Researcher: The target is a DUF5640 domain-containing protein from Bacilli, possibly just one domain of it: MSCFAFFTIFLLTACGASTQDNLQSQKWNVVATNGEAYTASFGQDTITFTFAGISMGFSYSIDGDVLTMERQDSDEGPISFNIEKNSDEYTFTAQTEDVKDQYGDLTLSEAK

The starting binder is a nanobody, numbered sequentially along its chain: QVKLEESGGGSVQTGGSLRLTCAASGRIFRTYSMGWFRQAPGKEREFVSGIIVLGGGIGYADSVKGRFTISRDNAKNTVDLQMNSLKPEDTAIYYCAAFRVTRGGISLEGVAYWGQGTQVTVSS

Backbone model:
């Protein structure tokens, strides 16, 4: 996918959606390797996770293939995942063993 | 060795208050959701309140909302349940639990570790 704003011989063919744009476009079902399941909704700069009707916000940013997120009301530092897209799913792989122990690796599928 | 230790149970009159404390190992405290279930005489064990490991979100059973407050202390690896405006129907054995939230929500099936339980009795 490519973006050709001013660069292209043709008028803009396809400006590919960024990973962040794709994540923001819908709600996601999340299954973690630690056995937990919830939903996620990506806003402009906040992810909302919903567990059994309980919602939480994280601030987040995406730089390349790395998601970094941070709890707004915690002294815990930011946590990071490597992002992979496979067909219509995303996999967030924990960057450290501590993050993996606490949160697992995540698989995101479309919730509609 | 992995264990959960409750304290703070006892007897109070209707309208009284009690504070329960659960201490867990650091590994359990960081990797599981932590909370409280209770079992009244003749009833099944039910969820009371919990703090979700991802993001620290707090949940309450409808029957205790506004009266109970759950909190955690990361330095001490403890989870406390402040119980105010107690009613006779709150009488139960209260269990600390380390649990996972699954597609079925919060249930007994998701509990990995239980405390031994502490009795709470609320008299008229």
């Amino acid at each position: 996918m490519s973006c050709f704003a001013f660069f292209t011989i043709f008028l803009l063919t396809a400006c590919g959606a960024s990973t962040q744009d794709n994540l923001q476009s819908q709600k996601w079902n999340v299954v973690a390797t630690n056995g937990e399941a919830y939903t996620a909704s990506f806003g402009q700069d906040t992810i909302t996770f919903t567990f059994a009707g309980i919602s939480m916000g994280f601030s987040y940013s995406i730089d390349g293939d790395v998601l970094t997120m941070e709890r707004q009301d915690s002294d815990e530092g930011p946590i990071s995942f490597n992002i992979e897209k496979n067909s219509d799913e995303y996999t967030f792989t924990a960057q450290t063993e501590d993050v993996k122990d606490q949160y697992g690796d995540l698989t995101l599928s479309e919730a509609k | 060795q992995v264990k959960l230790e409750e304290s703070g149970g006892g007897s109070v009159q209707t309208g009284g208050s009690l504070r329960l404390t659960c201490a867990a190992s650091g590994r359990i405290f960081r990797t599981y959701s932590m909370g409280w279930f209770r079992q009244a005489p003749g009833k099944e064990r039910e969820f009371v309140s919990g703090i979700i490991v991802l993001g620290g979100g707090i949940g309450y059973a409808d029957s205790v909302k506004g009266r109970f407050t759950i909190s955690r202390d990361n330095a001490k690896n403890t989870v406390d349940l402040q119980m105010n405006s107690l009613k006779p129907e709150d009488t139960a054995i209260y269990y600390c639990a380390a649990f996972r939230v699954t597609r079925g929500g919060i249930s007994l099936e998701g509990v990995a570790y239980w405390g031994q339980g502490t009795q709470v009795t609320v008299s008229s």

What does the site look like?

Modeller: Target strands supply Glu36, Ala37 and a hydrophobic patch including Tyr38, Phe49, Phe51, Ile54, Met56 and Phe58. Asn34, Ala52 and Arg71 lie in loops, while Asp98, Asp101, Gln102 and Tyr103 are helical. The binder's CDR2 meets the patch, CDR3 runs beside Glu36 and Ala37, and CDR1 reaches Asp101. However plausible they seem, all the structures and binding effects here are computed predictions, not measurements.

Researcher: The first round is Gly56Leu in CDR2, where glycine grazes the target's Met56 and Arg71. What happens?

Modeller: It is predicted to diminish binding sharply, so the starting design remains the current lead. The variant has no reliable placement on the target. Leucine may crowd the site or restrict the loop's backbone.

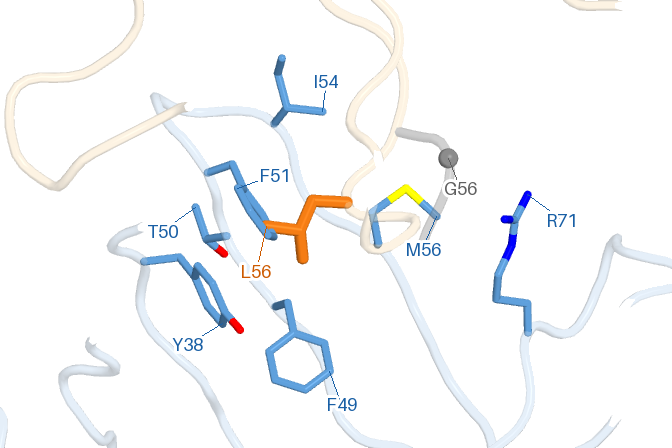
Gly56Leu laid onto the earlier design's pose near target Met56 and Arg71, with the old residue gray, the new one orange and target residues blue. Here and below, any dashes link polar atoms that lie close in one sampled model; the text follows the consensus of the predictions, so the two can differ.

Researcher: What about Gly55Ile with Gly59Ile, both in CDR2? Gly55 skims the target's Met56, Phe58, Arg71 and Tyr103, and Gly59 skims its Ile54.

Modeller: The pair is predicted to be deleterious and is dropped. The binding geometry becomes uncertain. Branched side chains may not fit this glycine-rich loop, though either replacement could be responsible.

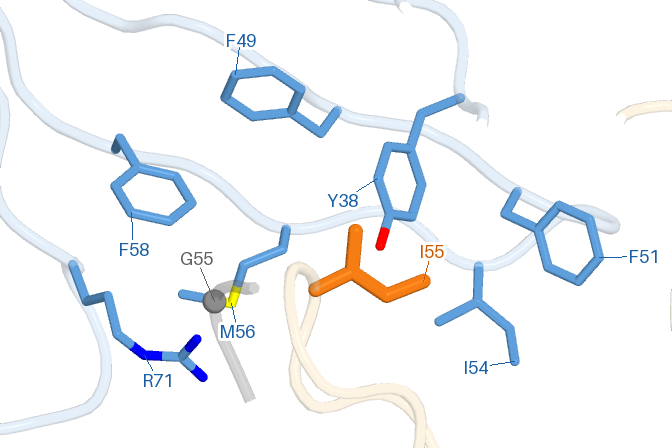
Gly55Ile with target residues including Met56, Phe58 and Arg71.

Researcher: Next come Ile28Thr in CDR1 and Val53Asn in CDR2. Ile28 has no consistent target contact, while Val53 brushes the target's Glu36, Gln102 and Tyr103.

Modeller: Together they are predicted to boost binding, and both enter the current lead. Asn53 hydrogen-bonds to the backbone of target Gln102, Thr28 still makes no lasting contact, and binder Thr31 loses its packing against Asp101. An amide plausibly suits this polar spot better than valine, but neither replacement is isolated.

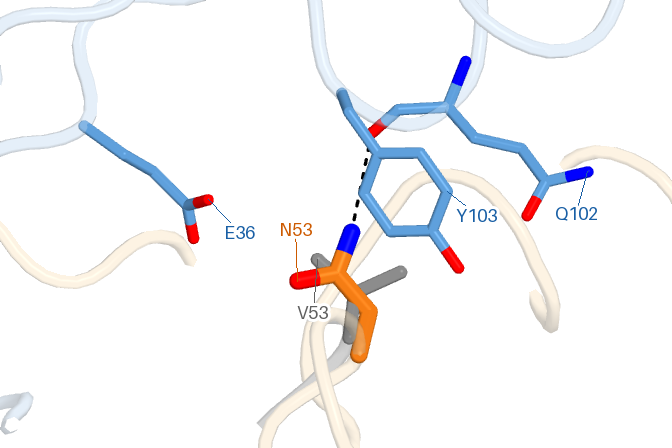
Val53Asn with target Glu36, Gln102 and Tyr103.

Researcher: How does Ile58Thr fare? That CDR2 isoleucine only grazes target Ile54.

Modeller: It is predicted to be beneficial, so Thr58 joins the current lead. The light touch on Ile54 is unchanged, so contacts don't explain the gain. Threonine may keep a useful branched shape while exposing less hydrophobic surface.

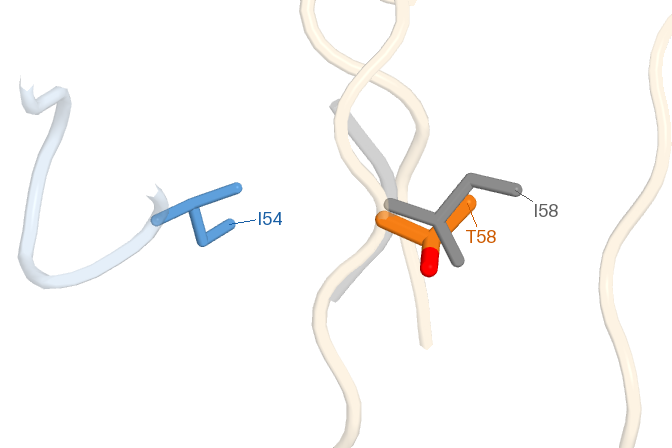
Ile58Thr beside target Ile54.

Researcher: In CDR3, Ile106 rests against target Ala52. What does Ile106Val do?

Modeller: It is predicted to diminish binding greatly, and Ile106 stays. No dependable complex emerges. Valine is just one carbon smaller, so that extra reach may matter for covering Ala52 or supporting the loop.

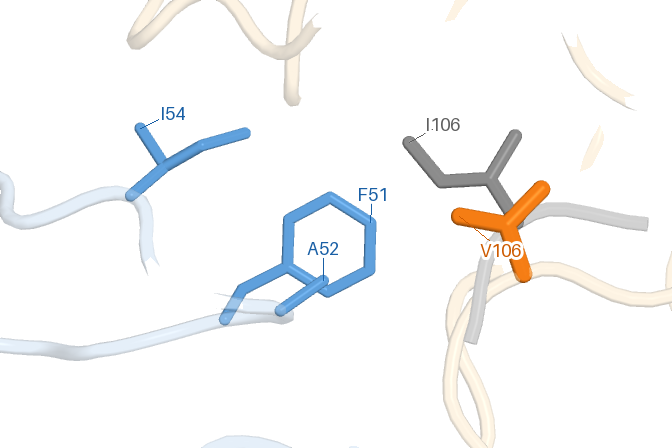
Ile106Val with target Phe51, Ala52 and Ile54.

Researcher: Now take Gly56Asp with Arg100Tyr. Gly56 lies lightly against the target's Met56 and Arg71. Arg100, in CDR3, hydrogen-bonds to the backbone of target Asn34 and leans on Asn34 and Glu36.

Modeller: This combination is predicted to be strongly deleterious and is set aside. Its placement is unresolved. Losing a positive charge near Glu36 could hurt, as could adding a side chain at 56, and this round cannot separate them.

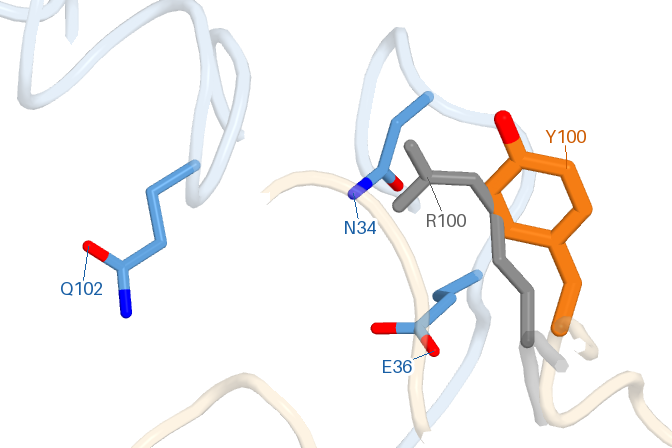
Arg100Tyr with target Asn34, Glu36 and Gln102.

Researcher: And Arg30Thr with Gly57Leu? Arg30 in CDR1 lies against target Gln102, and Gly57 in CDR2 brushes the target's Ile54 and Met56.

Modeller: They are predicted to diminish binding severely, so neither is kept. There is no trustworthy arrangement to inspect. Threonine may fall short of the helix, leucine may distort CDR2, or both.

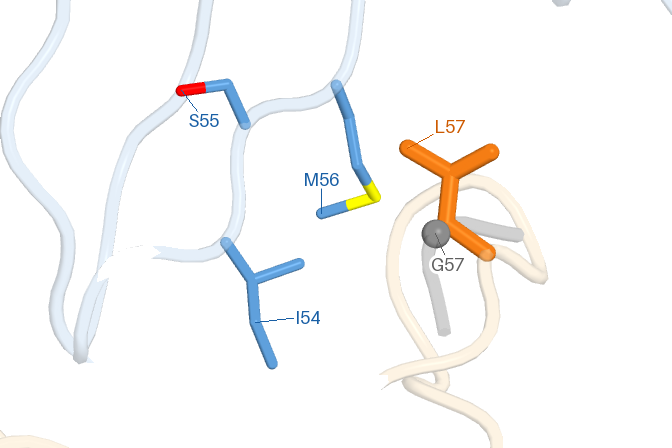
Gly57Leu with target Ile54, Ser55 and Met56.

Researcher: Arg100Lys keeps the charge on the residue that meets the target's Asn34 and Glu36. What is the result?

Modeller: Lysine is predicted to be deleterious, and arginine stays. Lys100 retains the backbone hydrogen bond and the Glu36 contact but loses the packing against Asn34, while binder Ser33 gains a hydrogen bond to Glu36. Arginine's broad, flat tip probably contributes something beyond charge.

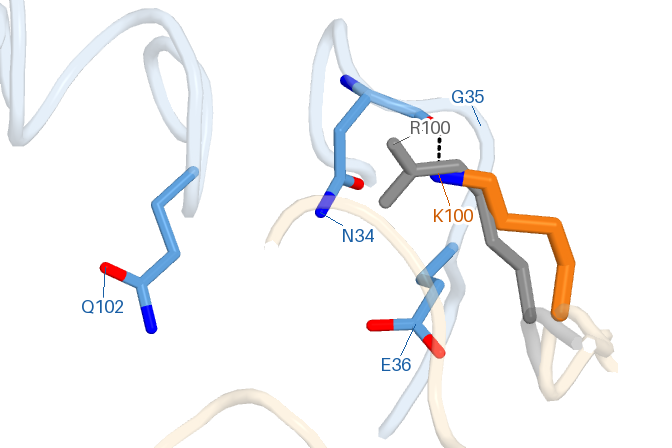
Arg100Lys with target Asn34, Gly35, Glu36 and Gln102.

Researcher: What about Gly56Asn, at the glycine that skims the target's Met56 and Arg71?

Modeller: It is predicted to diminish binding and is not adopted. Asn56 does settle against Arg71, but the added contact brings no net benefit. Considering leucine and aspartate too, I infer that this position favors glycine's compactness or backbone freedom.

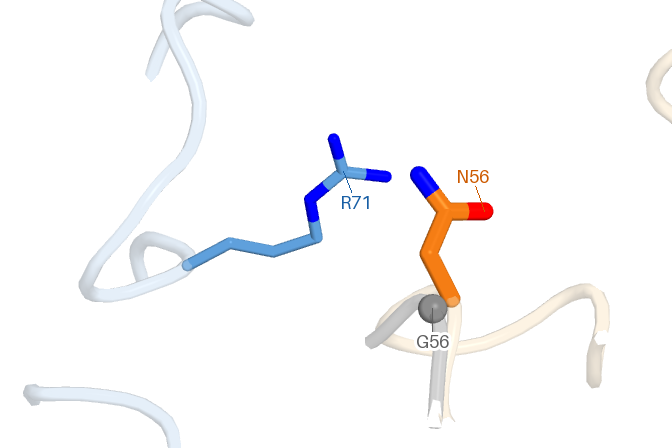
Gly56Asn beside target Arg71.

Researcher: Leu54 in CDR2 nestles among the target's Tyr38, Phe49, Phe51, Phe58 and Tyr103. How does Leu54Trp compare?

Modeller: Tryptophan is predicted to be highly deleterious, so leucine remains. Trp54 keeps those neighbors and also reaches the target's Met56 and Met69. Touching more need not mean fitting better, and the large, rigid ring may strain a pocket that leucine already fills.

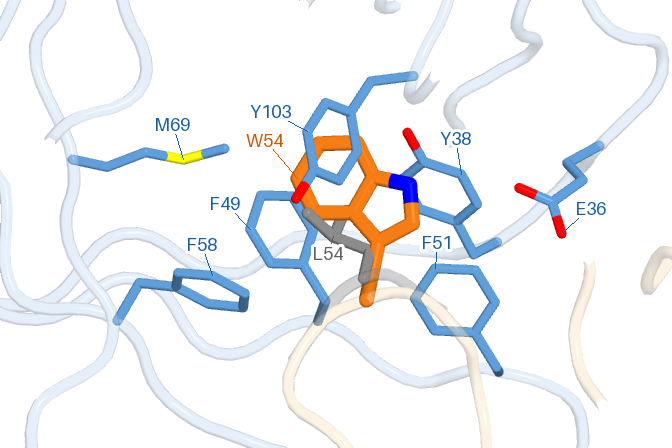
Leu54Trp with target residues including Tyr38, Phe49, Phe51, Phe58, Met69 and Tyr103.

Researcher: Then there is Gly105Val, where the CDR3 glycine grazes target Ala52.

Modeller: That is predicted to diminish binding substantially and is discarded. Val105 still only grazes Ala52, and binder Gly104 gains backbone hydrogen bonds with the target's Ala37 and Ala52. The contacts don't account for the loss; valine may force a costly loop shape.

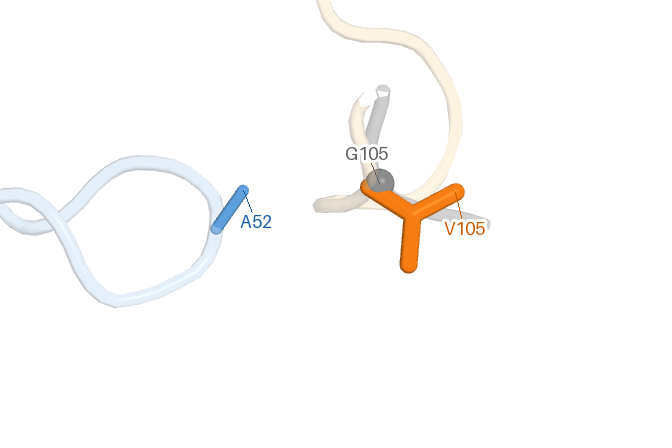
Gly105Val beside target Ala52.

Researcher: What does Arg30His do to the CDR1 residue resting on target Gln102?

Modeller: It is predicted to be deleterious, and Arg30 is retained. Histidine makes only glancing contact with Gln102. Being shorter and mostly uncharged, it probably suits this acidic helix less well.

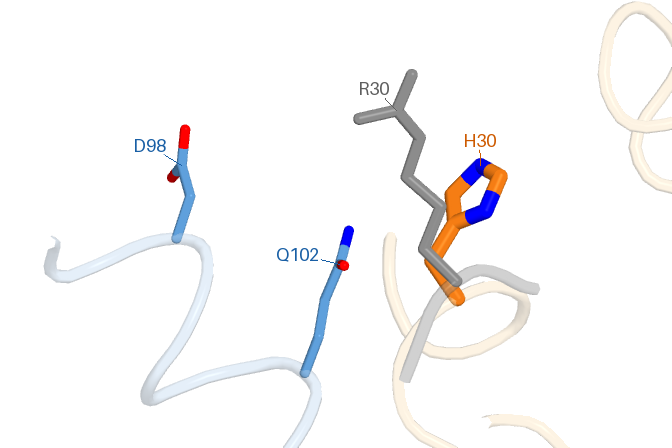
Arg30His with target Asp98 and Gln102.

Researcher: Consider Gly55Val with Val101Gln. In the current lead, Gly55's backbone hydrogen-bonds to target Arg71. Val101 in CDR3 makes backbone hydrogen bonds with the target's Glu36 and Ala37 and sits against Phe51.

Modeller: The two are predicted to diminish binding heavily, and both are dropped. The nanobody has no well-defined position. Valine could disturb the CDR2 backbone, while glutamine replaces a compact hydrophobic group beside Phe51, but their shares are unknown.

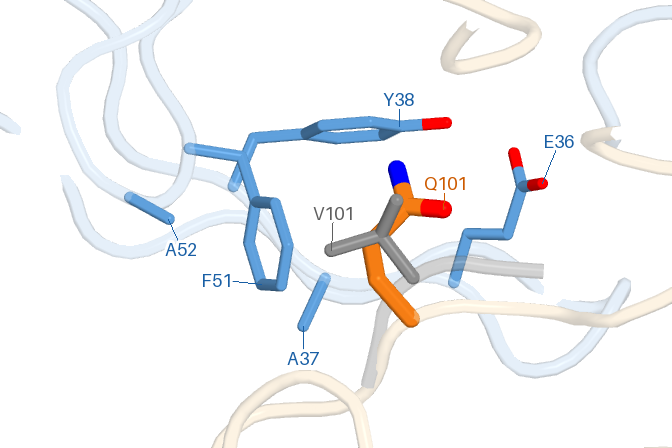
Val101Gln with target residues including Glu36, Ala37 and Phe51.

Researcher: How about Leu54Phe with Thr102Gly? Leu54 occupies the target's aromatic pocket, and Thr102 in CDR3 brushes its Gly35 and Ala37.

Modeller: The pair is predicted to be strongly deleterious, leaving the current lead unchanged. Phe54 adds target Met69 to the pocket contacts, Gly102 skims only Ala37, and binder Arg30 loses its packing against Gln102. As with tryptophan, the ring may fit poorly, although glycine could also loosen CDR3.

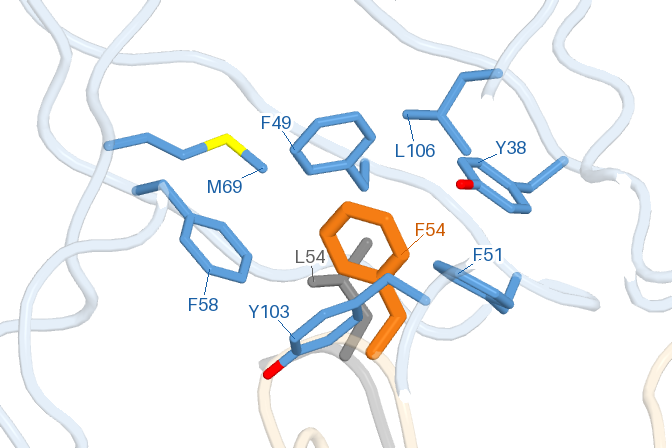
Leu54Phe with target residues including Tyr38, Phe49, Phe51, Phe58, Met69 and Tyr103.

Researcher: Gly59 in CDR2 makes faint contact with target Ile54. What follows from Gly59Ser?

Modeller: Serine is predicted to diminish binding markedly, so glycine stays. Ser59 presses against Ile54, while binder Ile106 loses its hold on Ala52. Even a small side chain here may displace the neighboring CDR3, which would also fit the earlier isoleucine result.

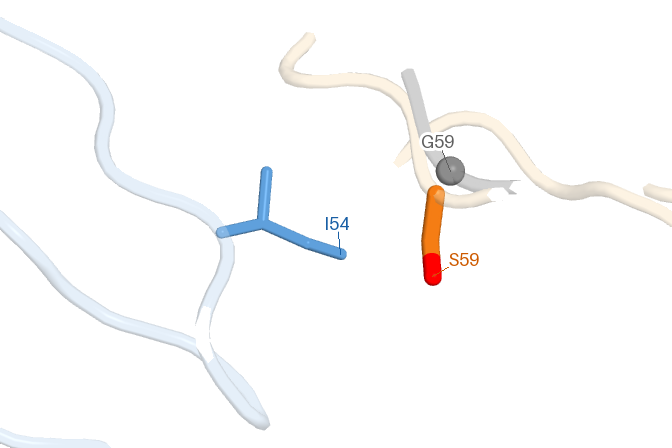
Gly59Ser beside target Ile54.

Researcher: And Thr58Gly, at the CDR2 threonine that just reaches target Ile54?

Modeller: It is predicted to be severely deleterious, and Thr58 remains. No convincing bound arrangement appears. Threonine outperforms both isoleucine and glycine, so a small branched residue may steady this flexible stretch.

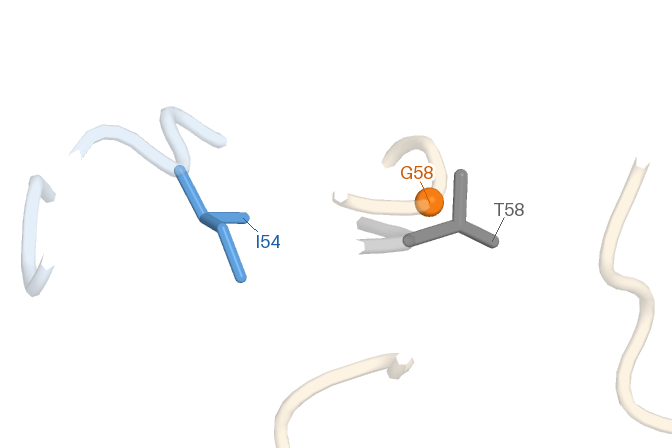
Thr58Gly beside target Ile54.

Researcher: What about Arg100Tyr alone? The arginine lies against the target's Asn34 and Glu36, hydrogen-bonding to the Asn34 backbone.

Modeller: By itself it is predicted to diminish binding sharply and is not kept. Tyr100 contacts both residues but lacks that hydrogen bond, although binder Thr31 gains one to the Asp101 backbone. Taken with lysine, this suggests arginine combines the preferred charge, hydrogen bonding and shape.

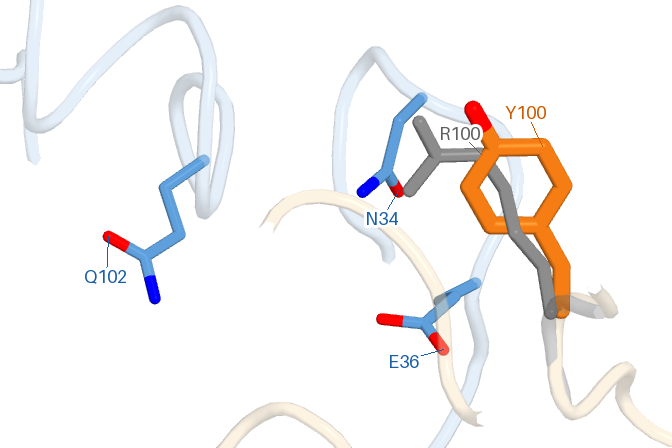
Arg100Tyr with target Asn34, Glu36 and Gln102.

Researcher: Ser33 in CDR1 lightly touches target Glu36. How does Ser33Asn fare?

Modeller: It is predicted to boost binding greatly and becomes part of the current lead. Asn33 hydrogen-bonds to Glu36, and binder Thr31 regains its packing against Asp101, while binder Ile52 loses contact with target Met56. The longer amide probably reaches the carboxylate more comfortably than serine's hydroxyl.

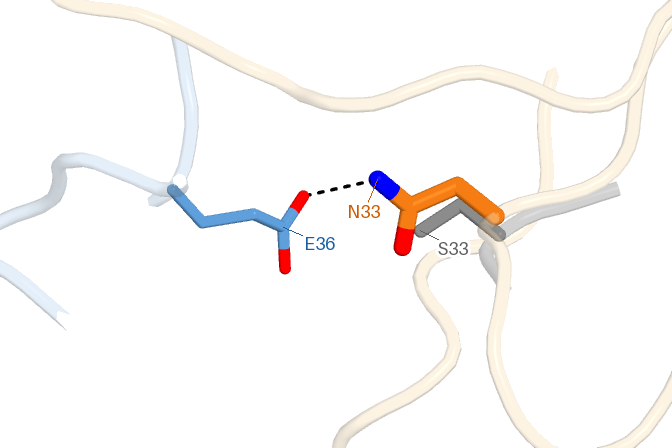
Ser33Asn beside target Glu36.

Researcher: Take Arg27Ser with Asn33Thr, both in CDR1. Arg27 forms a salt bridge with target Asp101, and Asn33 hydrogen-bonds to target Glu36.

Modeller: Together they are predicted to be strongly deleterious, and neither is carried forward. The complex cannot be placed reliably. Serine cannot make the salt bridge, and threonine may be too short for Glu36, but either could dominate.

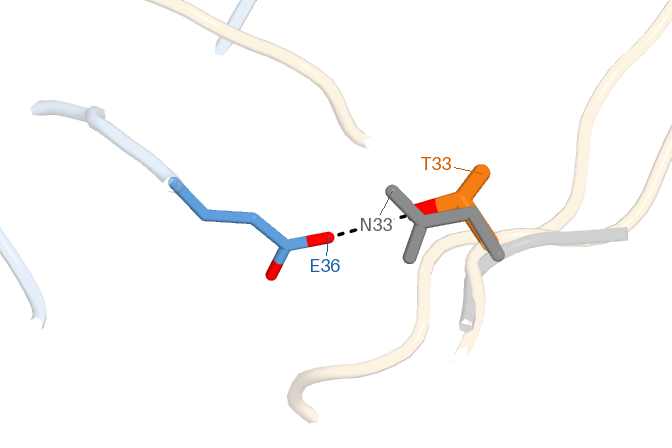
Asn33Thr beside target Glu36.

Researcher: Which design is best overall?

Modeller: The one carrying Ile28Thr, Ser33Asn, Val53Asn and Ile58Thr. It is predicted to boost binding greatly over the start, with a confidently modelled interface: QVKLEESGGGSVQTGGSLRLTCAASGRTFRTYNMGWFRQAPGKEREFVSGIINLGGGTGYADSVKGRFTISRDNAKNTVDLQMNSLKPEDTAIYYCAAFRVTRGGISLEGVAYWGQGTQVTVSS

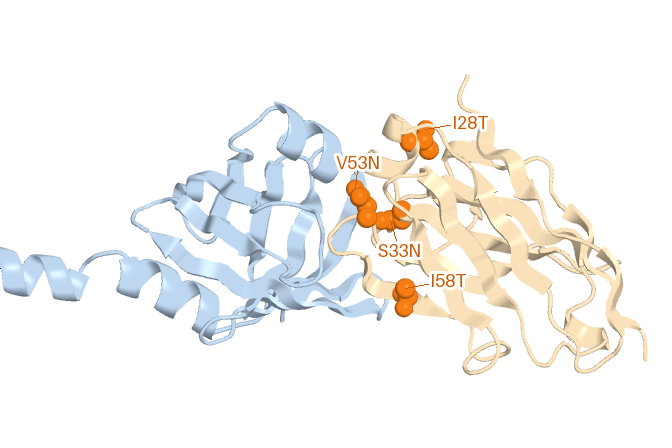
The whole final complex, with the target pale blue, the binder pale orange and side chains that differ from the start as orange spheres.

Researcher: So what does this target want from a binder?

Modeller: The predictions favor a hydrophobic center of modest-sized side chains. Binder Leu54 sits in the aromatic pocket, Ile52 and Val101 lie against target Phe51, and Ile106 covers target Ala52, while Val101's backbone bonds to Glu36 and Ala37.

Around that center, they favor polar groups with enough reach. Binder Asn33 meets Glu36, and Arg100 spans Asn34 and Glu36. At the target's helix, Asn53 bonds to the Gln102 backbone, and Arg27 and Arg30 form salt bridges with Asp101 and Asp98 respectively, although Asn53 and Arg27 are never varied alone.

They also favor threonine at binder position 58 and glycine at 56, 59 and 105, and probably at 55 and 57, which change only in pairs. They argue against aromatic rings at 54, shortening Ile106, replacing Arg30 or Arg100, and filling glycine positions merely to add contact.